User: The target is a VRR-NUC domain-containing protein from Nocardiaceae. Its site mixes aromatic and aliphatic side chains with charged ones and exposed backbone, so a binder must cover greasy surface without stranding polar groups. How does a nanobody manage that?

Target sequence: MTKANVENGVYRLIALHLRRKYPDVMFHFDLSGVHNPSRYSRGLYAELNGTRGWPDLHIAARSHPLFGSFIGLYIEIKADGTTIRKRDGSLVADPHIREQAEVIKRLNATGHYAAFGVGYQSCKQLIDAYLTGSAKEIVEF

Starting nanobody: QVQLQESGGGLVQAGGSLRLSCAVSGIIFLIYELYWYRQAPGKQRELVAIIMPVGLTEYADSAKGRFTISRDNTKNTVYLQMDNLKPEDTAVYYCNANQYGDRYWGQGTQVTVSS

Predicted complex (target, then binder):
Amino acid sequence: MTKANVENGVYRLIALHLRRKYPDVMFHFDLSGVHNPSRYSRGLYAELNGTRGWPDLHIAARSHPLFGSFIGLYIEIKADGTTIRKRDGSLVADPHIREQAEVIKRLNATGHYAAFGVGYQSCKQLIDAYLTGSAKEIVEF
Amino acid sequence: QVQLQESGGGLVQAGGSLRLSCAVSGIIFLIYELYWYRQAPGKQRELVAIIMPVGLTEYADSAKGRFTISRDNTKNTVYLQMDNLKPEDTAVYYCNANQYGDRYWGQGTQVTVSS
């Protein structure tokens, strides 16, 4: 099972969770960087999308007031077992992760909530906390 | 301007309890991981506990079962409840906020555990 196949499994579980629990919430997975079958399409994608490291998932909803005051949720989804931080709290050296972290920090600075989500359970916990404002889910996890 | 202010330190007898607090201002609290570190005289600073924005926690082996990290997102405050304190827990305790490498530190609060 490749790393990409494991991440696709996580995407499918998240999409199912969103459709079942939050049927009125709009969301979008950006898979264009992976599924551009022609040179022209890849060239156009790169021309139009100048920010590398854009998060995989966007939930186009305001946060629940008990969670905070955010205008949208972005999640960069990673497979279970992916290391984002070293034991000392510093960011791993992987240039792809560092690029994604910079986009996440810029989104956070403009009123969105943005984060890495490692594995389905972490992503689900974040989505539920963001949309429902449940202190029980934040505290219990 | 970012400020992290630790409080709740002091002198306590072995077996006692203390609750440390760290009030945070000047950042969006919810997007930061919060850490407690400690540094004893002549020793290197060591991790004690971590709490993620959505509440997942990690503990150093020396803290497991005795210390509890928590956060109150409405008060922008992170806590360290320390129970069954031992003389080896004597150290300056530091609060730290971290957003993927962007870190801020408090000035520390002294905890002294007498035997």
């Amino acid at each position: 099972m490749t790393k990409a196949n494991v991440e696709n499994g996580v995407y499918r579980l998240i999409a199912l969770h969103l459709r079942r629990k939050y049927p009125d919430v709009m969301f979008h997975f950006d898979l264009s960087g992976v599924h551009n079958p022609s040179r022209y399409s890849r060239g156009l994608y790169a021309e139009l999308n100048g920010t590398r490291g854009w998060p995989d998932l966007h939930i186009a909803a305001r946060s629940h007031p008990l969670f905070g005051s955010f205008i949208g949720l972005y999640i960069e989804i990673k497979a279970d077992g992916t290391t984002i931080r070293k034991r000392d709290g510093s960011l791993v050296a992987d240039p792809h992760i560092r690029e994604q972290a910079e986009v996440i920090k810029r989104l956070n600075a403009t009123g969105h909530y943005a984060a890495f989500g490692v594995g389905y359970q972490s992503c689900k916990q974040l989505i539920d906390a963001y949309l429902t404002g449940s202190a029980k889910e934040i505290v219990e996890f | 301007q970012v400020q992290l202010q630790e409080s709740g330190g002091g002198l306590v007898q072995a077996g006692g309890s203390l609750r440390l607090s760290c009030a945070v201002s000047g950042i969006i609290f919810l997007i930061y991981e919060l850490y407690w570190y400690r540094q004893a005289p002549g020793k290197q600073r060591e991790l004690v506990a971590i709490i993620m924005p959505v509440g997942l926690t990690e503990y150093a082996d020396s803290a497991k079962g005795r210390f509890t990290i928590s956060r109150d997102n409405t008060k922008n405050t992170v806590y360290l409840q320390m129970d069954n304190l031992k003389p080896e827990d004597t150290a300056v305790y530091y609060c730290n906020a971290n957003q993927y490498g962007d870190r801020y530190w408090g000035q520390g609060t002294q905890v002294t555990v007498s035997s």

Expert: Every structure here, and every gain, loss or tie, is a computational estimate rather than a measurement. Numbering runs sequentially along each chain, not by an antibody scheme.

In the starting model, CDR1 residues I28, L30 and I31 cover the target's aromatic patch of F67, F70 and Y113, while V54 in CDR2 rests on target L126. In CDR3, Y100 sits among target I84, L91, A101, I104 and F116, and D102 pairs with target K105. Each design is compared with the best so far, the parent sequence.

User: Rank G55S with L56N against the parent sequence. Which binds more strongly?

Expert: The variant is predicted to be stronger, and both edits carry forward. In CDR2, G55 grazes target I138 and V139, whereas S55 has no lasting contact. L56 brushes target S122 and Q125, and N56 only Q125. These contacts do not explain the gain.

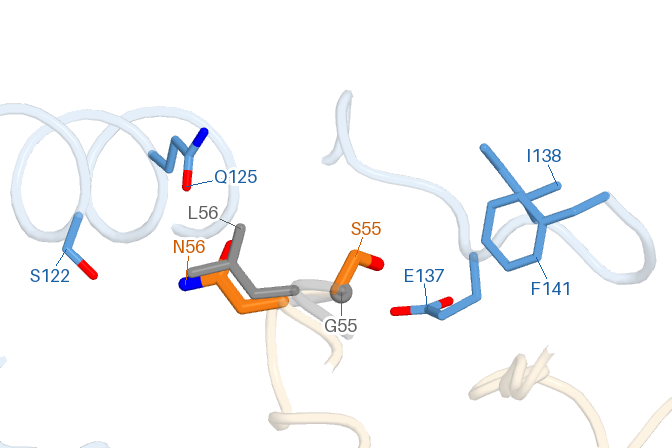
G55S and L56N near target S122, Q125, E137 and I138, with old side chains gray, new ones orange and target residues blue. Dashes in these pictures mark polar contacts in a single prediction; the text counts only contacts that most of the models share.

User: Assume I28R and L30Y are introduced. Is binding predicted to drop?

Expert: Yes, it is predicted to drop, so the parent sequence stays. In CDR1, R28 keeps the contact with target F70, adds G111 and hydrogen-bonds to the backbone of S69 and N108. But where L30 lies against target F67, F70 and Y113, Y30 meets only F70. Lost aromatic coverage may outweigh the new hydrogen bonds, though neither edit is isolated.

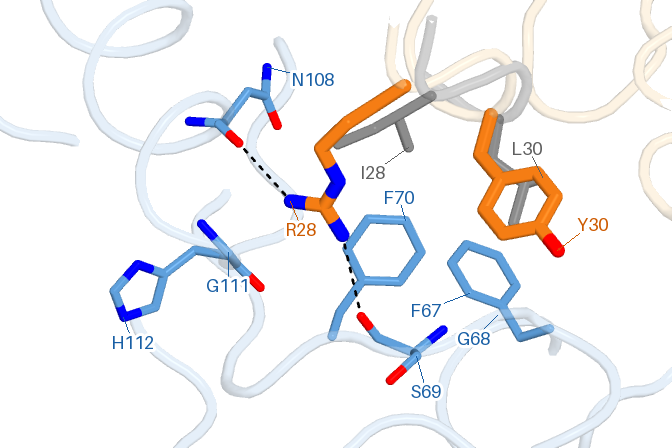
I28R and L30Y beside target F67, S69, F70, N108 and G111.

User: Does Y35M with Y100R improve complementarity at the interface?

Expert: No, predicted binding worsens greatly, and both edits are dropped. In the parent sequence, Y35 of CDR1 leans on target G89, and Y100 fills a hydrophobic pocket while hydrogen-bonding to the backbone of target F116. The variant cannot be placed reliably, so its contacts are unknown. Burying arginine's charge there is plausibly costly, but Y35M may contribute.

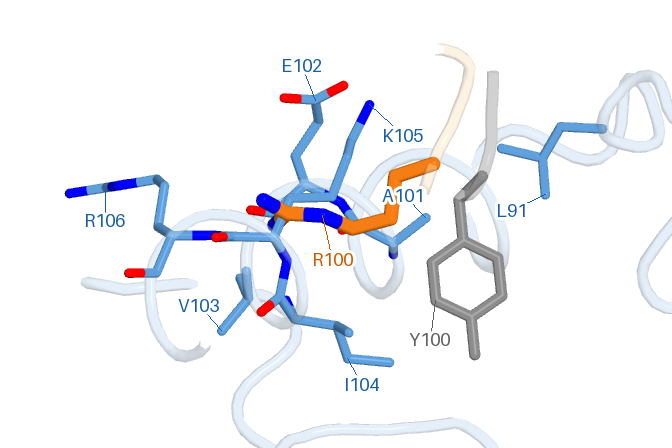
Y100R laid onto the parent sequence's pose, among target L91, A101, I104 and K105.

User: Does the design with N98D and Y100L bind less or more avidly than the parent sequence?

Expert: Less avidly, by prediction, so it is set aside. In CDR3, N98 hydrogen-bonds to the backbone of target G89, which D98 only skims; aspartate lacks the amide's donor group. L100 contacts target A101, I104, K105 and F116, but loses I84, L91 and the backbone hydrogen bond. Leucine seems to suit the pocket's greasiness while lacking tyrosine's reach and hydroxyl. Either edit could account for the decline.

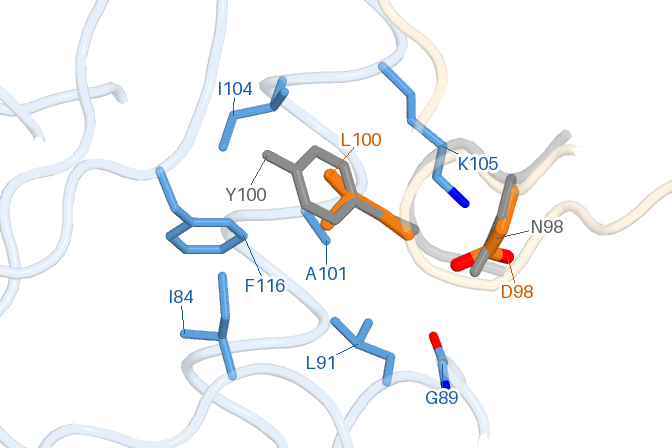
N98D and Y100L with target I84, G89, L91, I104 and F116.

User: Statement: S55N with Y100D would impair recognition of the target. True?

Expert: True, modelled recognition is severely impaired, and the parent sequence stands. No trustworthy bound arrangement emerges. Binder S55 has no stable contact to lose, so suspicion falls on Y100D, which trades a pocket-filling ring for a short carboxylate that prefers water.

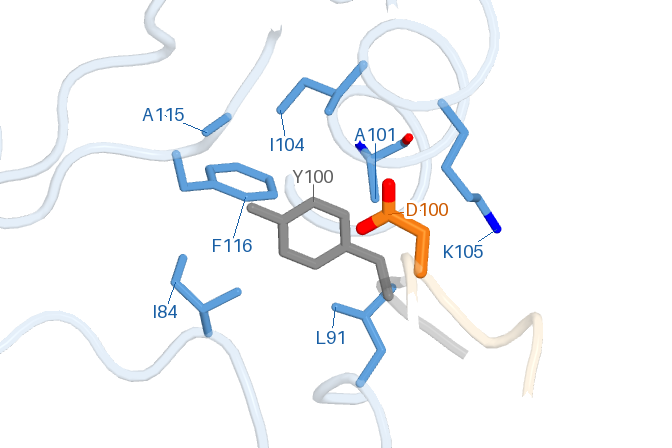
Y100D laid onto the parent sequence's pose, among target I84, L91, A101, I104 and F116.

User: Rank I31L with V54L against the parent sequence. Which is stronger?

Expert: The variant appears stronger in the predictions and becomes the parent sequence. In CDR1, L31 keeps isoleucine's contacts with target N108 and Y113, though not F70 in this model. In CDR2, L54 retains valine's contacts with target Q125 and L126 and extends to A129. The longer side chain probably covers this helix better, but the credit cannot be divided between the edits.

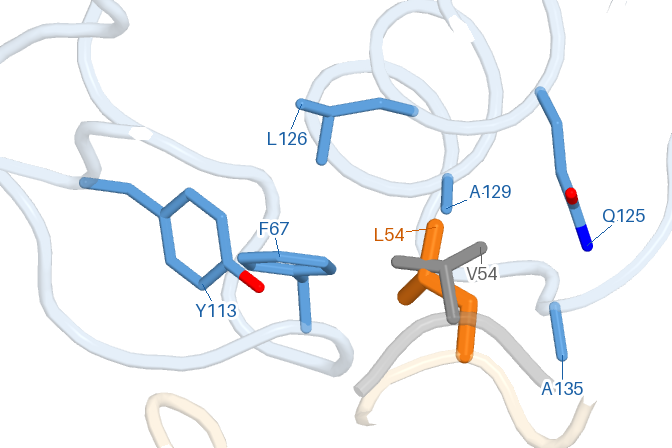
V54L beside target F67, Y113, Q125, L126 and A129.

User: Assume L30R is introduced. Is binding predicted to drop?

Expert: No, it is predicted to rise, and the edit is kept. Like leucine, R30 lies against target F67, F70 and Y113. Its backbone hydrogen bond to target Y113 is gone, but it gains a hydrogen bond to the F67 backbone and a salt bridge with E137. Arginine's hydrocarbon stem apparently does leucine's job while its charged tip reaches polar partners. Elsewhere, binder L54 gains target F67, and binder Y100 loses target I84.

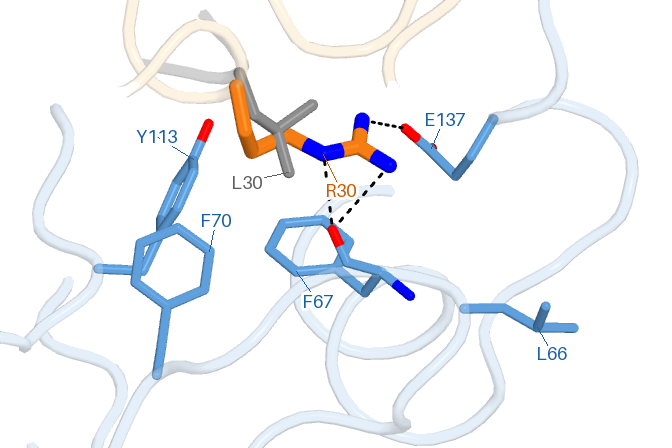
L30R among target L66, F67, F70, Y113 and E137.

User: Does D102T improve complementarity with the target?

Expert: No, computed binding is essentially unchanged, so D102 stays. This CDR3 residue's salt bridge with target K105 becomes a hydrogen bond from threonine, and binder Y100 regains target I84. A neutral polar partner seems to serve the lysine about as well as a charged one.

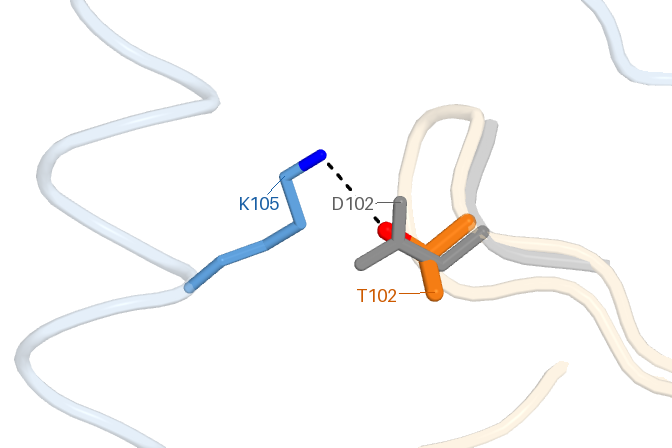
D102T next to target K105.

User: Is the S55G design a less or more avid binder than the parent sequence?

Expert: It is expected to be about equally avid, and S55 remains. Serine only brushes target K136 and E137, and glycine makes no persistent contact. This reversal hints that the earlier gain owes more to L56N, although the surrounding sequence now differs.

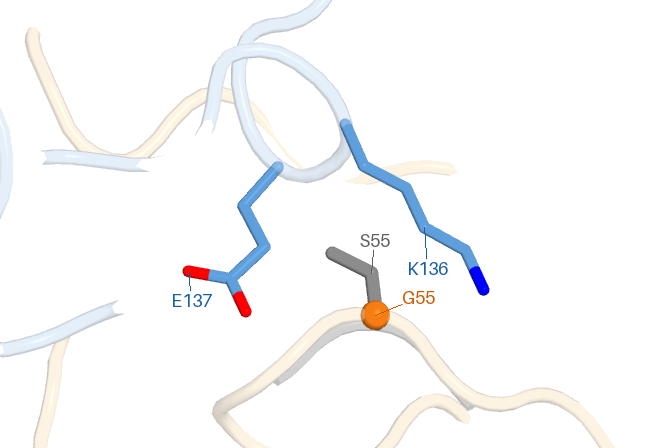
S55G near target K136 and E137.

User: Statement: M52E with Q99W would impair recognition. True?

Expert: True, recognition is predicted to suffer, and neither edit is kept. In CDR2, E52 turns methionine's glancing contact with target R85 into a salt bridge. In CDR3, W99 lies against target K105 and N108 but loses glutamine's hydrogen bond to N108. Binder Y35, Y37 and L54 also lose their contacts with target G89, D88 and F67, respectively. The new salt bridge apparently cannot repay these scattered losses.

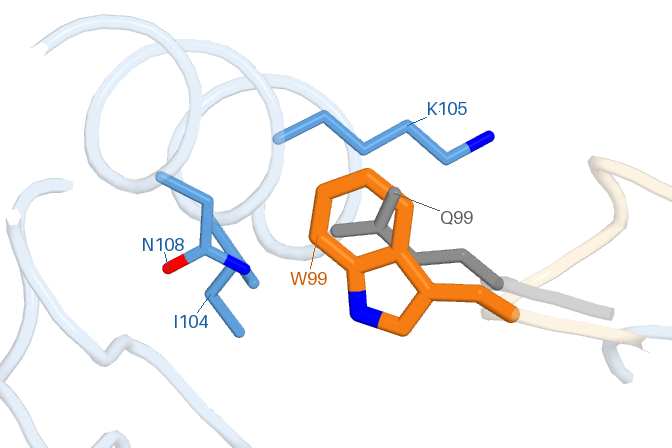
Q99W beside target I104, K105 and N108.

User: Rank Y100Q with D102A against the parent sequence. Which binds more strongly?

Expert: The parent sequence, by a wide predicted margin, so it stays. The variant has no dependable placement on the target. Glutamine can hydrogen-bond but offers no ring to target L91, A101, I104 and F116, and alanine cannot pair with target K105. Removing these neighboring CDR3 interactions together probably undermines the loop's hold.

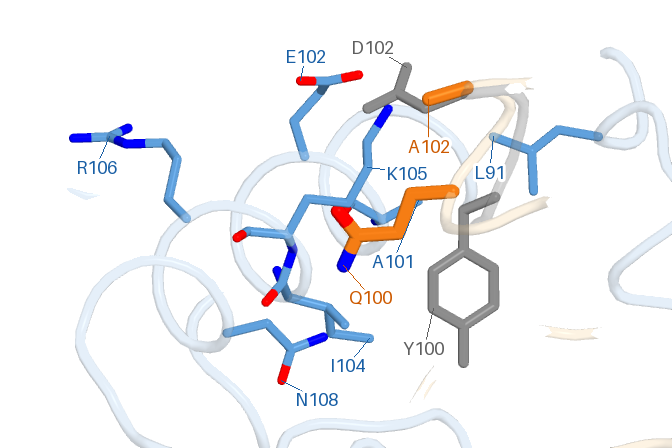
Y100Q and D102A laid onto the parent sequence's pose, near target L91, A101, I104 and K105.

User: Assume L31W is introduced. Is binding predicted to drop?

Expert: Yes, a drop is predicted, and L31 is retained. In this comparison, both side chains contact target F70, N108 and Y113, so the larger ring finds no new partner. Binder L54 loses target F67, while binder Y100 exchanges side-on contact with target K105 for I84. The extra bulk may nudge the rest of the interface out of register.

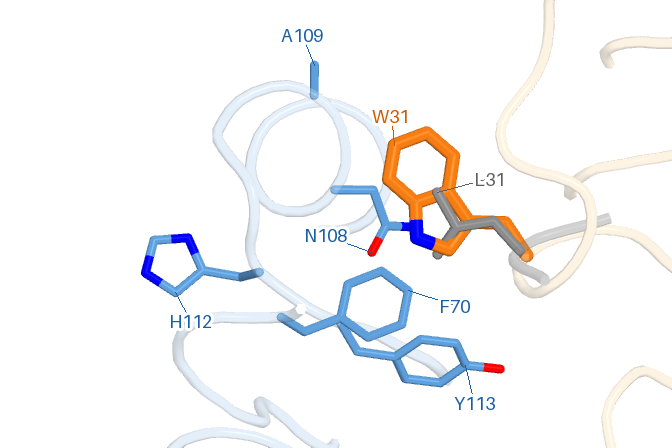
L31W among target F70, N108, H112 and Y113.

User: Does D102G improve complementarity at the interface?

Expert: No, modelled binding worsens, so D102 stays. The salt bridge with target K105 disappears and nothing replaces it. Since threonine is tolerated, the likely need is a polar partner for that lysine, though glycine may also loosen CDR3.

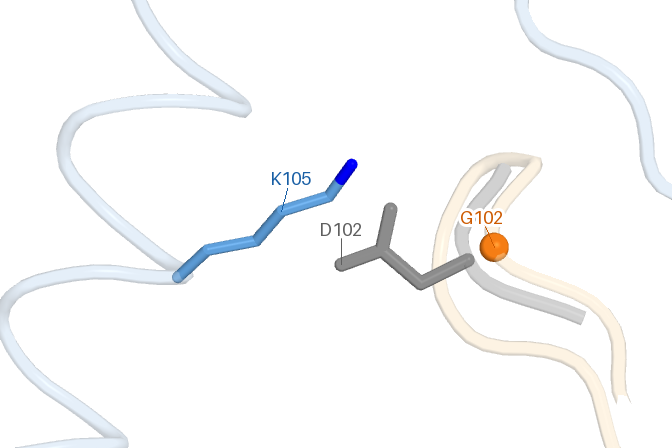
D102G next to target K105.

User: Does R30F with N56T bind less or more avidly than the parent sequence?

Expert: Far less avidly, the predictions say, and both edits are discarded. F30 still covers target F67, F70 and Y113 but loses arginine's bonds to E137 and the F67 backbone. T56 gives up a faint contact with target Q125, and binder Q99 loses its hydrogen bond to target N108. The missing polar bonds are a plausible cause, but N56T cannot be excluded.

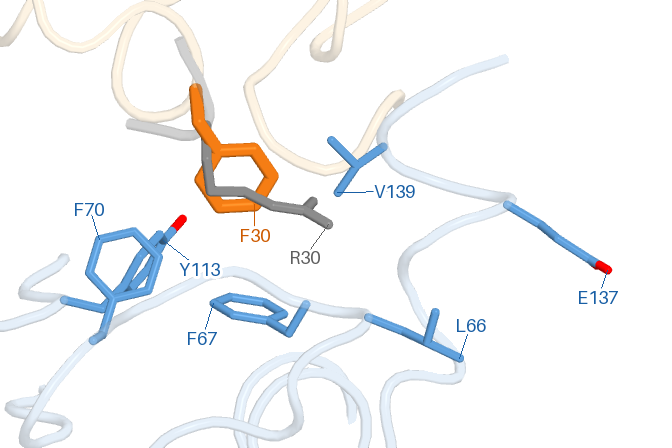
R30F among target F67, F70, Y113 and E137.

User: Statement: P53N with Y100D would impair recognition. True?

Expert: True, computed recognition is badly impaired, and the parent sequence holds. In CDR2, N53 hydrogen-bonds to target Y113, which proline only grazes. D100 forms a salt bridge with target R85 and keeps L91, but abandons A101, I104, K105 and F116. The nanobody shifts: its G101 gains a backbone hydrogen bond with target G89, while its L31, E33 and Y35 lose target F70, R85 and G89, respectively. The carboxylate seems to favor a charged partner over the pocket.

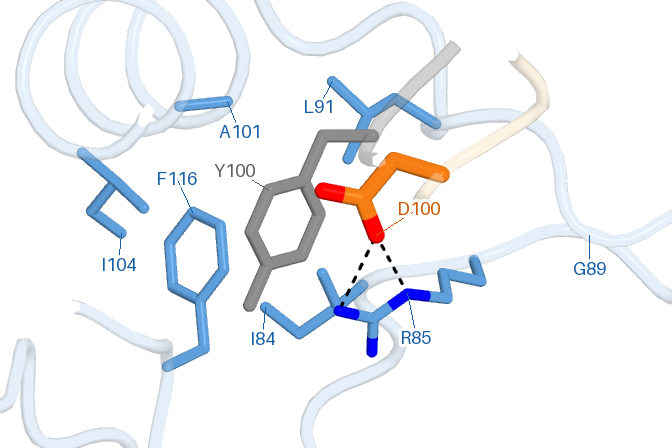
Y100D with target R85, G89, L91, I104 and F116.

User: Which design is best overall?

Expert: The one carrying L30R, I31L, V54L, G55S and L56N. It is predicted to bind far better than the start, with a confidently modelled interface.

Its sequence: QVQLQESGGGLVQAGGSLRLSCAVSGIIFRLYELYWYRQAPGKQRELVAIIMPLSNTEYADSAKGRFTISRDNTKNTVYLQMDNLKPEDTAVYYCNANQYGDRYWGQGTQVTVSS

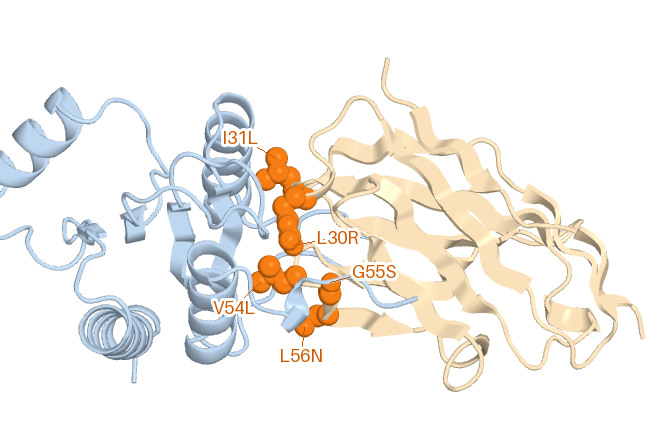
The whole final complex, with the target pale blue, the binder pale orange and side chains that differ from the start as orange spheres.

User: What does this target want from a binder?

Expert: The predictions favor tyrosine at binder position 100, filling the hydrophobic pocket and bonding to the target F116 backbone. Every design replacing it fares worse, although each carries another edit. At binder position 30 they favor arginine, which covers the aromatic patch and reaches target E137. Leucines at binder positions 31 and 54 are favored as a pair, and position 102 suits aspartate or threonine facing target K105.

The best model also keeps binder Q99 bonded to target N108, binder Y37, N98 and R103 bonded to the backbone of target D88 or G89, and binder E33 and E58 paired with target R85 and R87.

The predictions argue against charged or smaller side chains at binder position 100, tryptophan at 31 and glycine at 102. Less certainly, they disfavor aromatic rings at 30 and 99, and any new polar bond bought by giving up established contacts.